User: The target is the ribonuclease P protein component from Crocinitomicaceae. Its site mixes exposed hydrophobic side chains with many charged ones, mostly basic. How can a minibinder cover the greasy parts without stranding charges away from water?

Target sequence: MNESFGKEYKLCSKKVMATVFEEGKTEKVYPFLLRYLAVDLRTNTRFQIVISVPKRKFKKAVDRNRIKRLIREAVRKKKYIIEEAITEEESQLALFLIYTSSQEESYQKIIDKIEALFLRLVENRA

Starting binder: GYVGMFADALEDGYSLEEQATLLKLLRRQIAQYKKDGESDEEIDAYVAAKSELYKANPEKTLD

Co-folded model of the target and the binder:
Amino acid sequence: MNESFGKEYKLCSKKVMATVFEEGKTEKVYPFLLRYLAVDLRTNTRFQIVISVPKRKFKKAVDRNRIKRLIREAVRKKKYIIEEAITEEESQLALFLIYTSSQEESYQKIIDKIEALFLRLVENRA
Amino acid sequence: GYVGMFADALEDGYSLEEQATLLKLLRRQIAQYKKDGESDEEIDAYVAAKSELYKANPEKTLD
């Protein structure tokens, strides 16, 4: 029961992020679009993730940060779906998660849709 | 449009050849998303996120 979600899960490499955009695959469950790519990570986690709430959609930083915090909490609670499905024998994943709605969605909707998104990811990545 | 937003993001940090390559890849991805039924809202968010990444990191990522 690992609900820790520290810096080892943070995708920080701008080069890897760009590669995910150019060479990755897509999963979608509104209000999320996920670009992902199989990679070798320096950490022992099953994945690393970056969460984007585009400034174009939300001009105020306080609103973007609040939405990011809700998404991060949902990811923390639901990442077990990825970690139970992707074993140490498999490639790790780099994830670029994009919030596509122009409205601030409720936490309940965010966590339900993150769950659905991660279930689709593990089903379709192989 | 979407292409213009990304082109503007590349203007300061990429050679004309790099910009052309990246724009070609973007146009291909947009076409695929439209074929897959993605809404304009979803495509706009994708391009906005990509633009923010490339504007903040002008290092070459493609050859």

Model: Comparing replacements offers a way in. All structures and binding outcomes here come from computation, not experiment. Each mutant is judged against the template, meaning the best design so far. The starting binder engages mainly through helix 3, with help from helices 1 and 2 and its loops.

User: What does E42R do in helix 3?

Model: It ranks far worse. Binder Glu42 forms a salt bridge with target Lys28 and rests against Tyr30, whereas the mutant cannot be placed reliably. Reversing the charge plausibly turns attraction to Lys28 into repulsion.

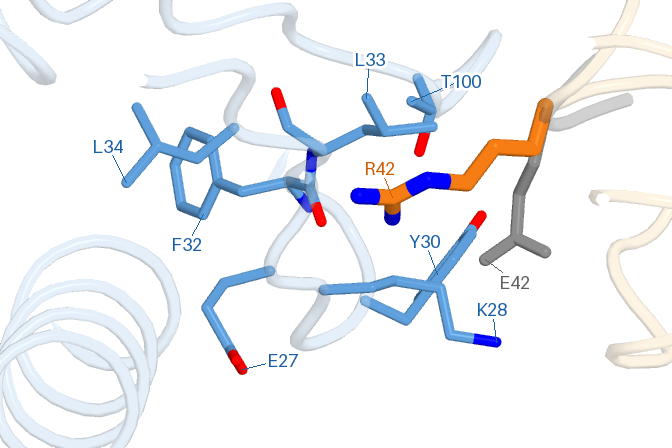
E42R is overlaid on the template's pose near target Lys28 and Tyr30, with the old side chain gray, the new one orange and target residues blue. Dashes in these pictures mark polar contacts in a single prediction; some don't hold up in repeat predictions, and the text doesn't count them.

User: And Y46V, a turn further along?

Model: This mutant ranks worse. Binder Tyr46 lies against target Phe21, Leu33 and Arg35. Valine keeps the first two and touches Ile98, but loses Arg35, while binder Tyr33 parts from target Thr26. A short, branched side chain seems unable to span this surface as the ring does.

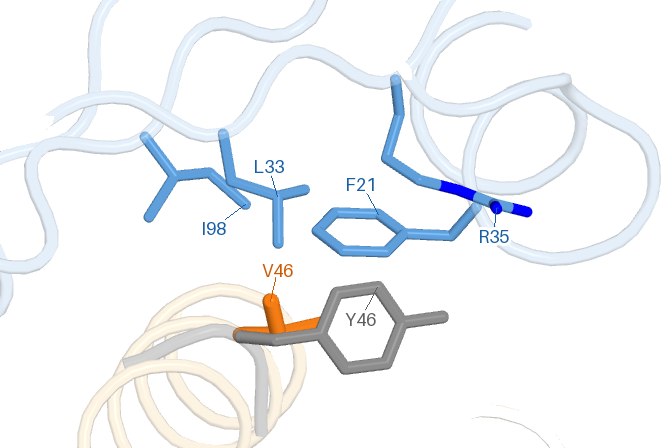
Y46V is shown with target Phe21, Leu33, Arg35 and Ile98.

User: How does L53R fare, late in helix 3?

Model: It is expected to reduce affinity sharply. Binder Leu53 nestles among target Lys14, Met17, Ala18 and Phe21. Arginine gives no dependable bound arrangement, probably because it brings a positive charge into a largely nonpolar patch beside a lysine.

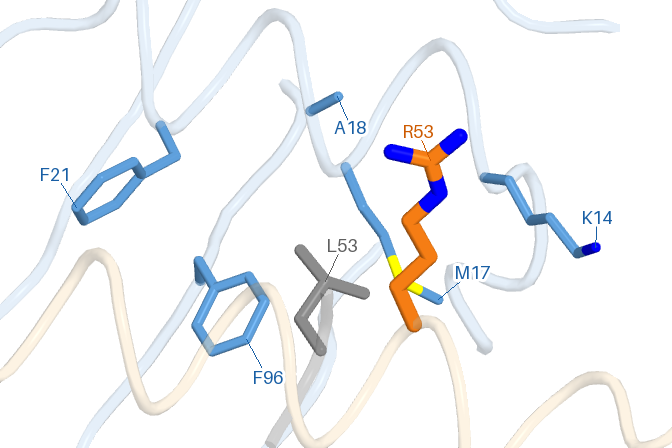
L53R appears among target Lys14, Met17, Ala18 and Phe21.

User: What about Y33S in helix 2?

Model: That ranks far worse. Binder Tyr33 both leans on target Thr26 and hydrogen-bonds to it. With serine, the binder's placement is uncertain; its hydroxyl likely sits too near the backbone to substitute.

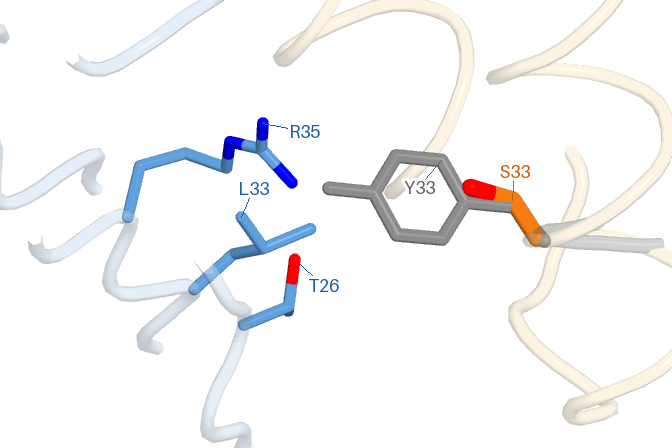
Y33S is superimposed on the template's pose by target Thr26, Leu33 and Arg35.

User: And L25Y, in the same helix?

Model: It too ranks far worse. Binder Leu25 only grazes target Glu22, and tyrosine yields no trustworthy complex. With so little contact to lose, crowding by the larger ring is a possible cause.

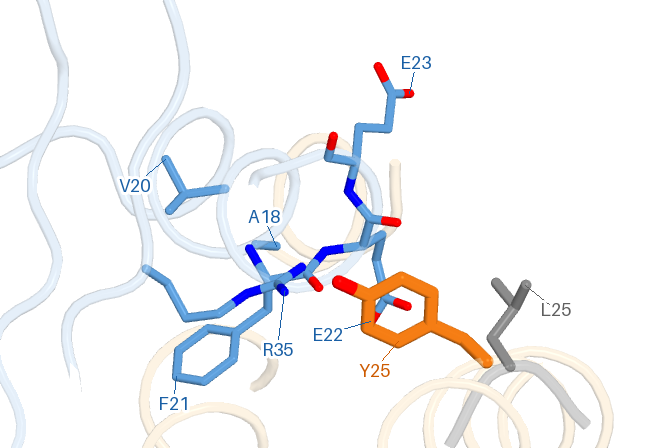
L25Y is laid over the template's pose near target Phe21, Glu22 and Glu23.

User: What happens with E41L, early in helix 3?

Model: Predicted affinity falls steeply. Binder Glu41 hydrogen-bonds to target Tyr30 and Ser102, and through its backbone to Lys57. The mutant has no convincing docked position, perhaps because leucine covers polar groups without offering them a partner.

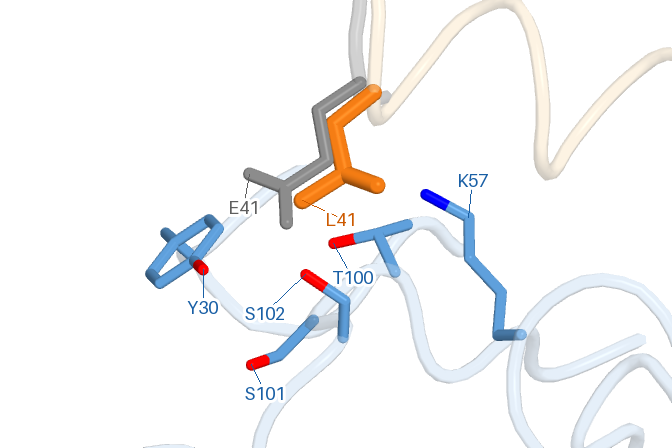
E41L is overlaid on the template's pose beside target Tyr30, Lys57 and Ser102.

User: How does Y33N compare with the template?

Model: It ranks far worse, with no reliable placement. Asparagine can hydrogen-bond, but like serine it is short and lacks a ring, suggesting that the contact with target Thr26 depends on tyrosine's reach and bulk.

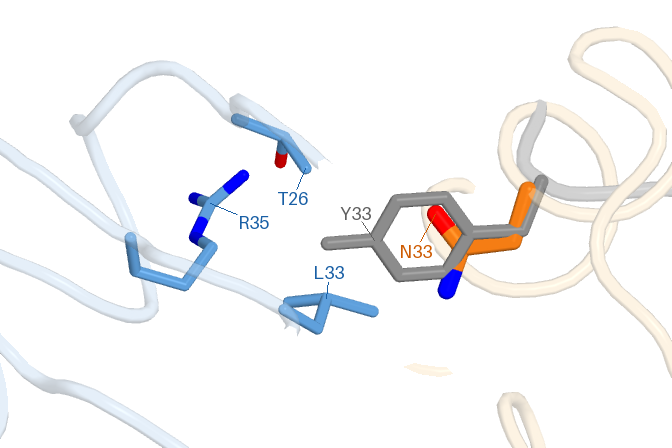
Y33N is set on the template's pose with target Thr26, Leu33 and Arg35.

User: What does E42F give?

Model: A much worse rank, and the model cannot settle on a complex. Phenylalanine could in principle stack against target Tyr30, but it forfeits the salt bridge to Lys28 and may be too bulky.

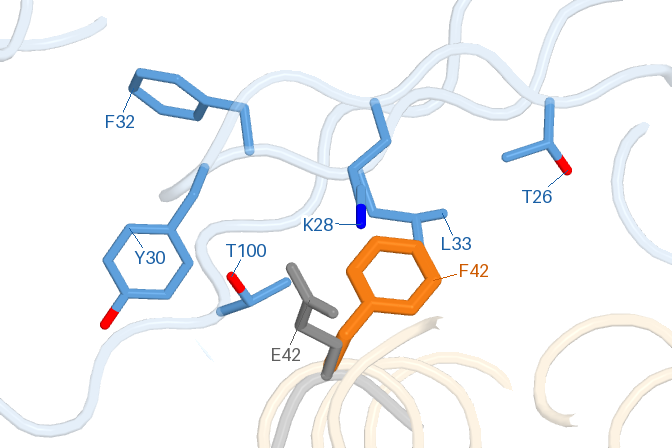
E42F is superimposed on the template's pose near target Lys28, Tyr30 and Leu33.

User: And L25N?

Model: It ranks better and becomes the template. Where leucine merely brushes target Glu22, binder Asn25 hydrogen-bonds to it, and binder Pro58 gains contact with target Lys14 and Ala18. A compact hydrogen-bond donor appears to suit this acidic neighbor better than leucine or the much larger tyrosine.

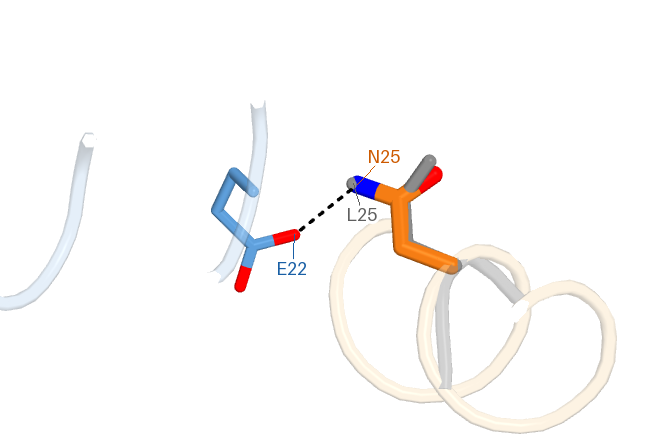
L25N is shown beside target Glu22.

User: From there, what does N25S do?

Model: It ranks about the same, so Asn25 stays. Serine also hydrogen-bonds to target Glu22, consistent with a preference for small polar residues. Elsewhere, binder Gln29 loses its hydrogen bond to the backbone of target Phe21, binder Asp44 its salt bridge to Lys57, and binder Pro58 its contact with Lys14, at little apparent cost.

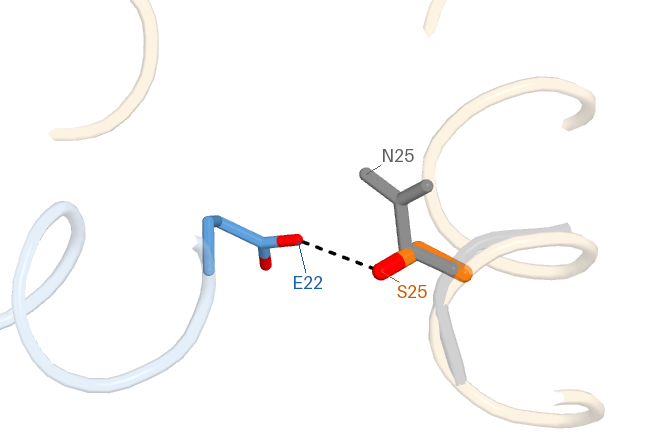
N25S is drawn next to target Glu22.

User: What about L53M?

Model: This is expected to reduce affinity greatly. Leucine's fit against target Lys14, Met17, Ala18 and Phe21 gives way to an uncertain complex. Methionine is also nonpolar, so hydrophobicity alone seems insufficient; its slender, flexible chain may fill the patch poorly.

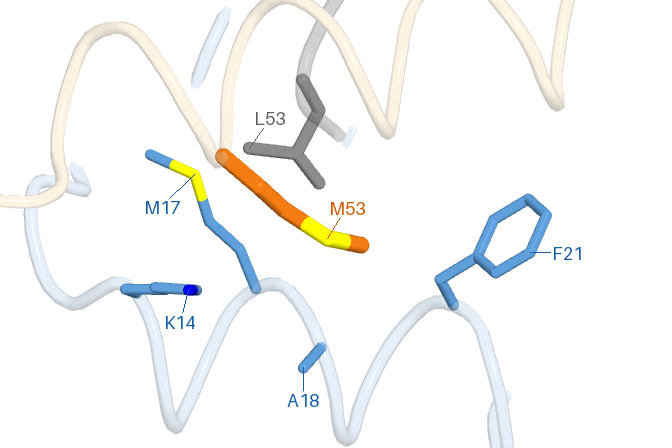
L53M appears with target Lys14, Met17, Ala18 and Phe21.

User: And A49L, midway along helix 3?

Model: It ranks far worse. Binder Ala49 sits against target Ile98, and the mutant has no credible placement. A gap that suits a methyl group probably cannot take leucine without pushing the helix away.

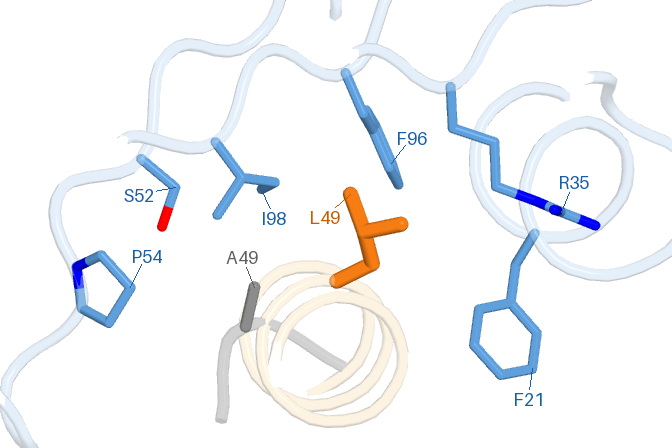
A49L is shown near target Phe21, Pro54, Phe96 and Ile98.

User: How does E11K fare in helix 1?

Model: It is expected to enhance affinity, and joins Asn25 in the template. Neither side chain touches the target consistently. Elsewhere, binder Asn25 adds a hydrogen bond to the backbone of target Glu22, binder Glu42 regains Tyr30, and binder Thr61 meets Ala18, while binder Pro58 leaves Lys14 and Ala18. No direct contact explains the gain; an effect on the binder's own fold is possible.

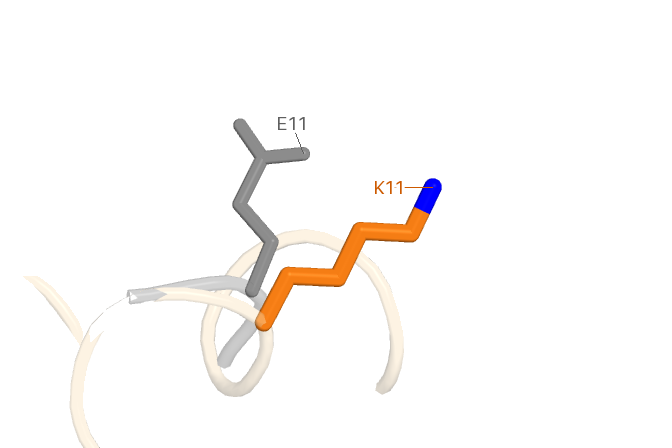
E11K is shown with no target residue close enough to draw.

User: What does A48Q do in helix 3?

Model: The mutant ranks worse. Glutamine touches target Pro54 and Arg56 just as alanine does, but binder Asn25 and Gln29 lose their hydrogen bonds to the target backbone, and binder Asp44 stops packing against Arg56. A new salt bridge from binder Asp63 to target Lys15 does not compensate. The longer side chain may shift the whole binder.

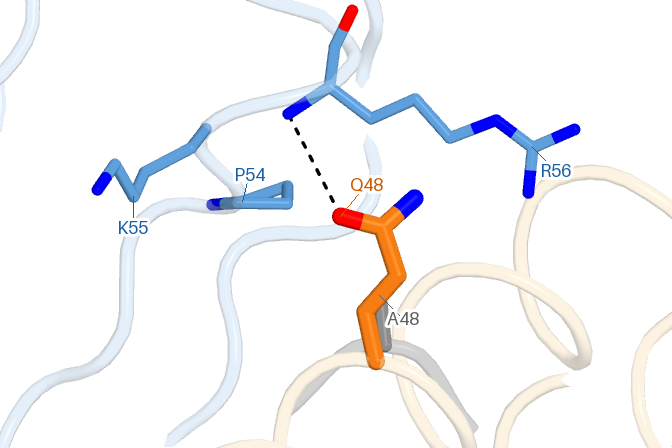
A48Q is drawn with target Pro54, Lys55 and Arg56.

User: And A45Y, one turn earlier?

Model: It ranks far worse. Binder Ala45 touches only target Thr100; tyrosine also reaches Pro54, Lys57, Tyr99 and Ser101 and hydrogen-bonds to the backbone of Ser101 and Ser102. However, binder Glu41 loses its bonds to Lys57 and the Ser102 backbone, and binder Asn25 its bond to the backbone of target Glu22. The ring seems to gain contacts by disturbing the existing fit.

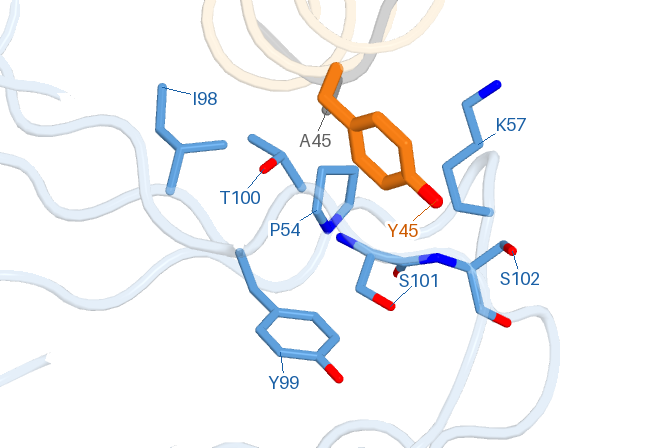
A45Y appears among target Pro54, Lys57, Tyr99, Thr100, Ser101 and Ser102.

User: What happens with L53F?

Model: It ranks better and is carried forward. Binder Phe53 keeps leucine's target partners, Lys14, Met17, Ala18 and Phe21. Binder Glu41 now packs against target Tyr30 and binder Leu62 against Lys14, while binder Thr61 leaves Ala18. A broad, rigid ring plausibly fills this patch more fully than leucine or methionine, without arginine's charge.

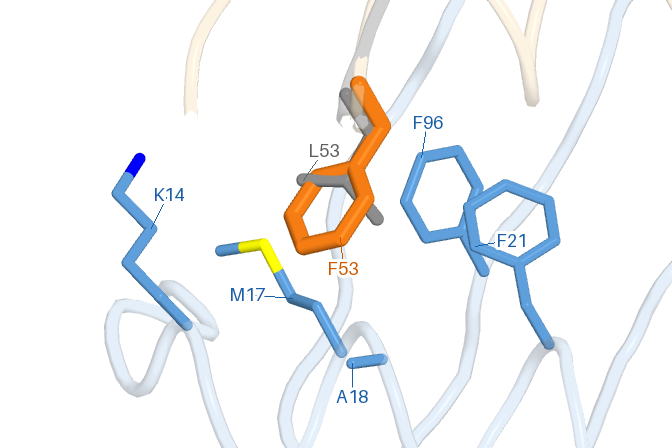
L53F is shown against target Lys14, Met17, Ala18 and Phe21.

User: How about E41H?

Model: The rank is essentially unchanged, and the template keeps Glu41. Histidine only skims target Lys57 and Thr100, giving up glutamate's hydrogen bonds to Tyr30, Lys57 and Ser102. That network apparently contributes less here than its appearance suggests.

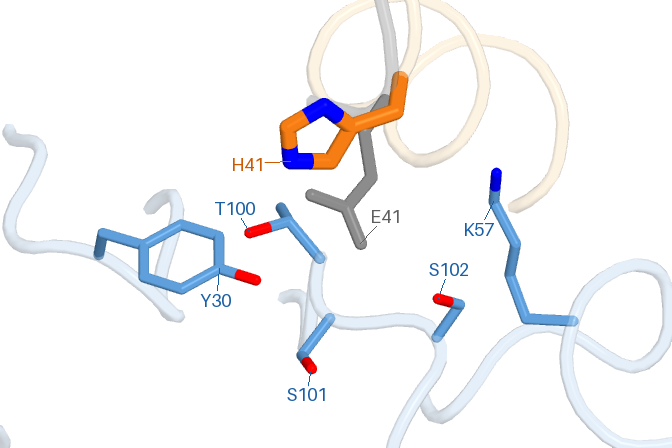
E41H is drawn near target Tyr30, Lys57, Thr100 and Ser102.

User: And E41S?

Model: It also ranks about level, so Glu41 remains. Serine hydrogen-bonds to target Lys57 through both backbone and side chain but lets go of Tyr30 and Ser102, and binder Asp44 loses its salt bridge to Lys57. Polarity may be what separates these replacements from leucine, although E41L belongs to an earlier template.

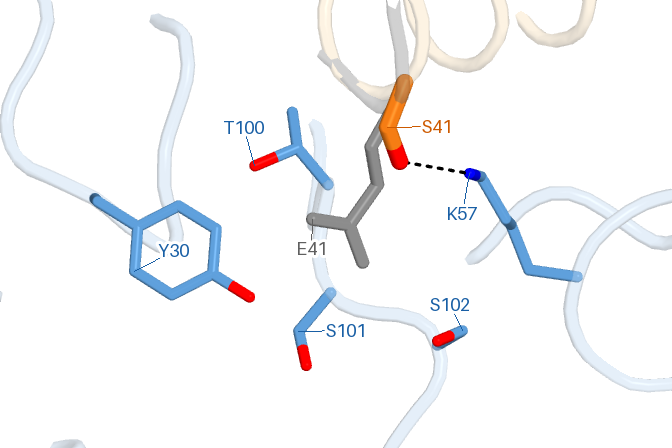
E41S appears beside target Tyr30, Lys57 and Ser102.

User: What does E42L do?

Model: It is expected to reduce affinity severely. In this template, binder Glu42 lies against target Tyr30 and Thr100, and leucine leaves the binding mode unresolved. The salt bridge from Glu42 to target Lys28 is already absent, so its loss cannot explain this. Given arginine and phenylalanine too, a negative charge near this basic surface may still matter.

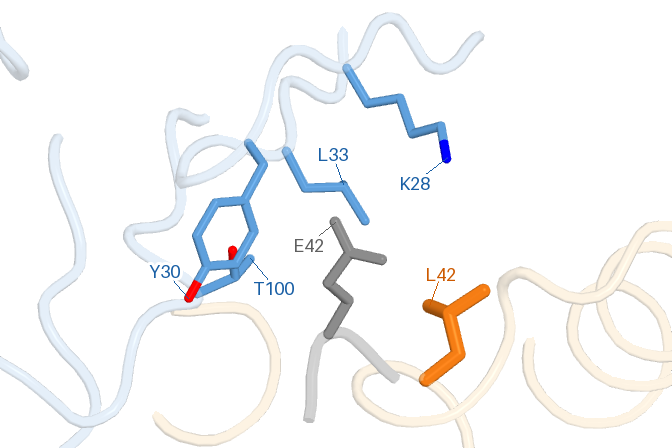
E42L is overlaid on the template's pose near target Lys28, Tyr30 and Thr100.

User: Which design ranks best overall?

Model: The one carrying E11K/L25N/L53F. It ranks far better than the start, and its interface is predicted with confidence.

Final binder: GYVGMFADALKDGYSLEEQATLLKNLRRQIAQYKKDGESDEEIDAYVAAKSEFYKANPEKTLD

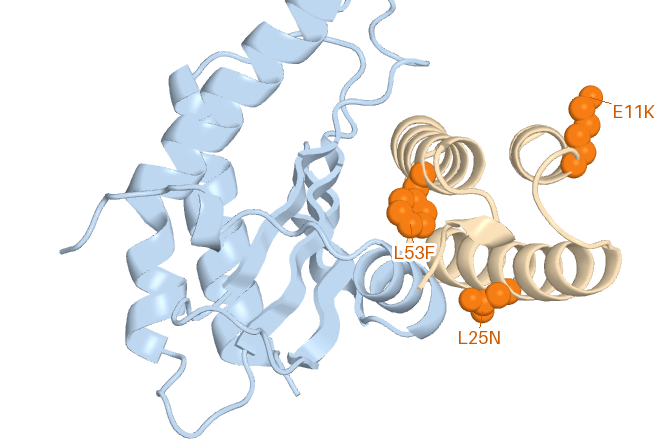
The whole final complex shows the target in pale blue and the binder in pale orange, with the side chains of E11K/L25N/L53F as orange spheres.

User: So what does this target want from a binder?

Model: The predictions favor a helix that presents aromatic rings where there is room and alanines where the surfaces run close. Binder Phe53 covers the target helix bearing Met17, Ala18 and Phe21, while binder Tyr46 spans Phe21 and the target's strand residues Leu33, Arg35 and Ile98. Alanine is preferred at binder positions 45, 48 and 49. From helix 2, they favor Tyr33 against target Thr26 and a small hydrogen-bond donor, asparagine or serine, at position 25 facing target Glu22.

Around these, glutamate is preferred at binder position 42, while position 41 accepts glutamate, histidine or serine. Binder Glu38, Asp44 and Lys50 form modelled salt bridges, though no mutant tests them, and binder Lys11 is favored without any steady target contact.

The predictions argue against enlarging the three alanines, shrinking binder Tyr33 or Tyr46, and giving up the acid at 42. They also disfavor tyrosine at 25, leucine at 41, and arginine or methionine at 53. Extra contacts appear to help only when the rest of the binder stays well seated.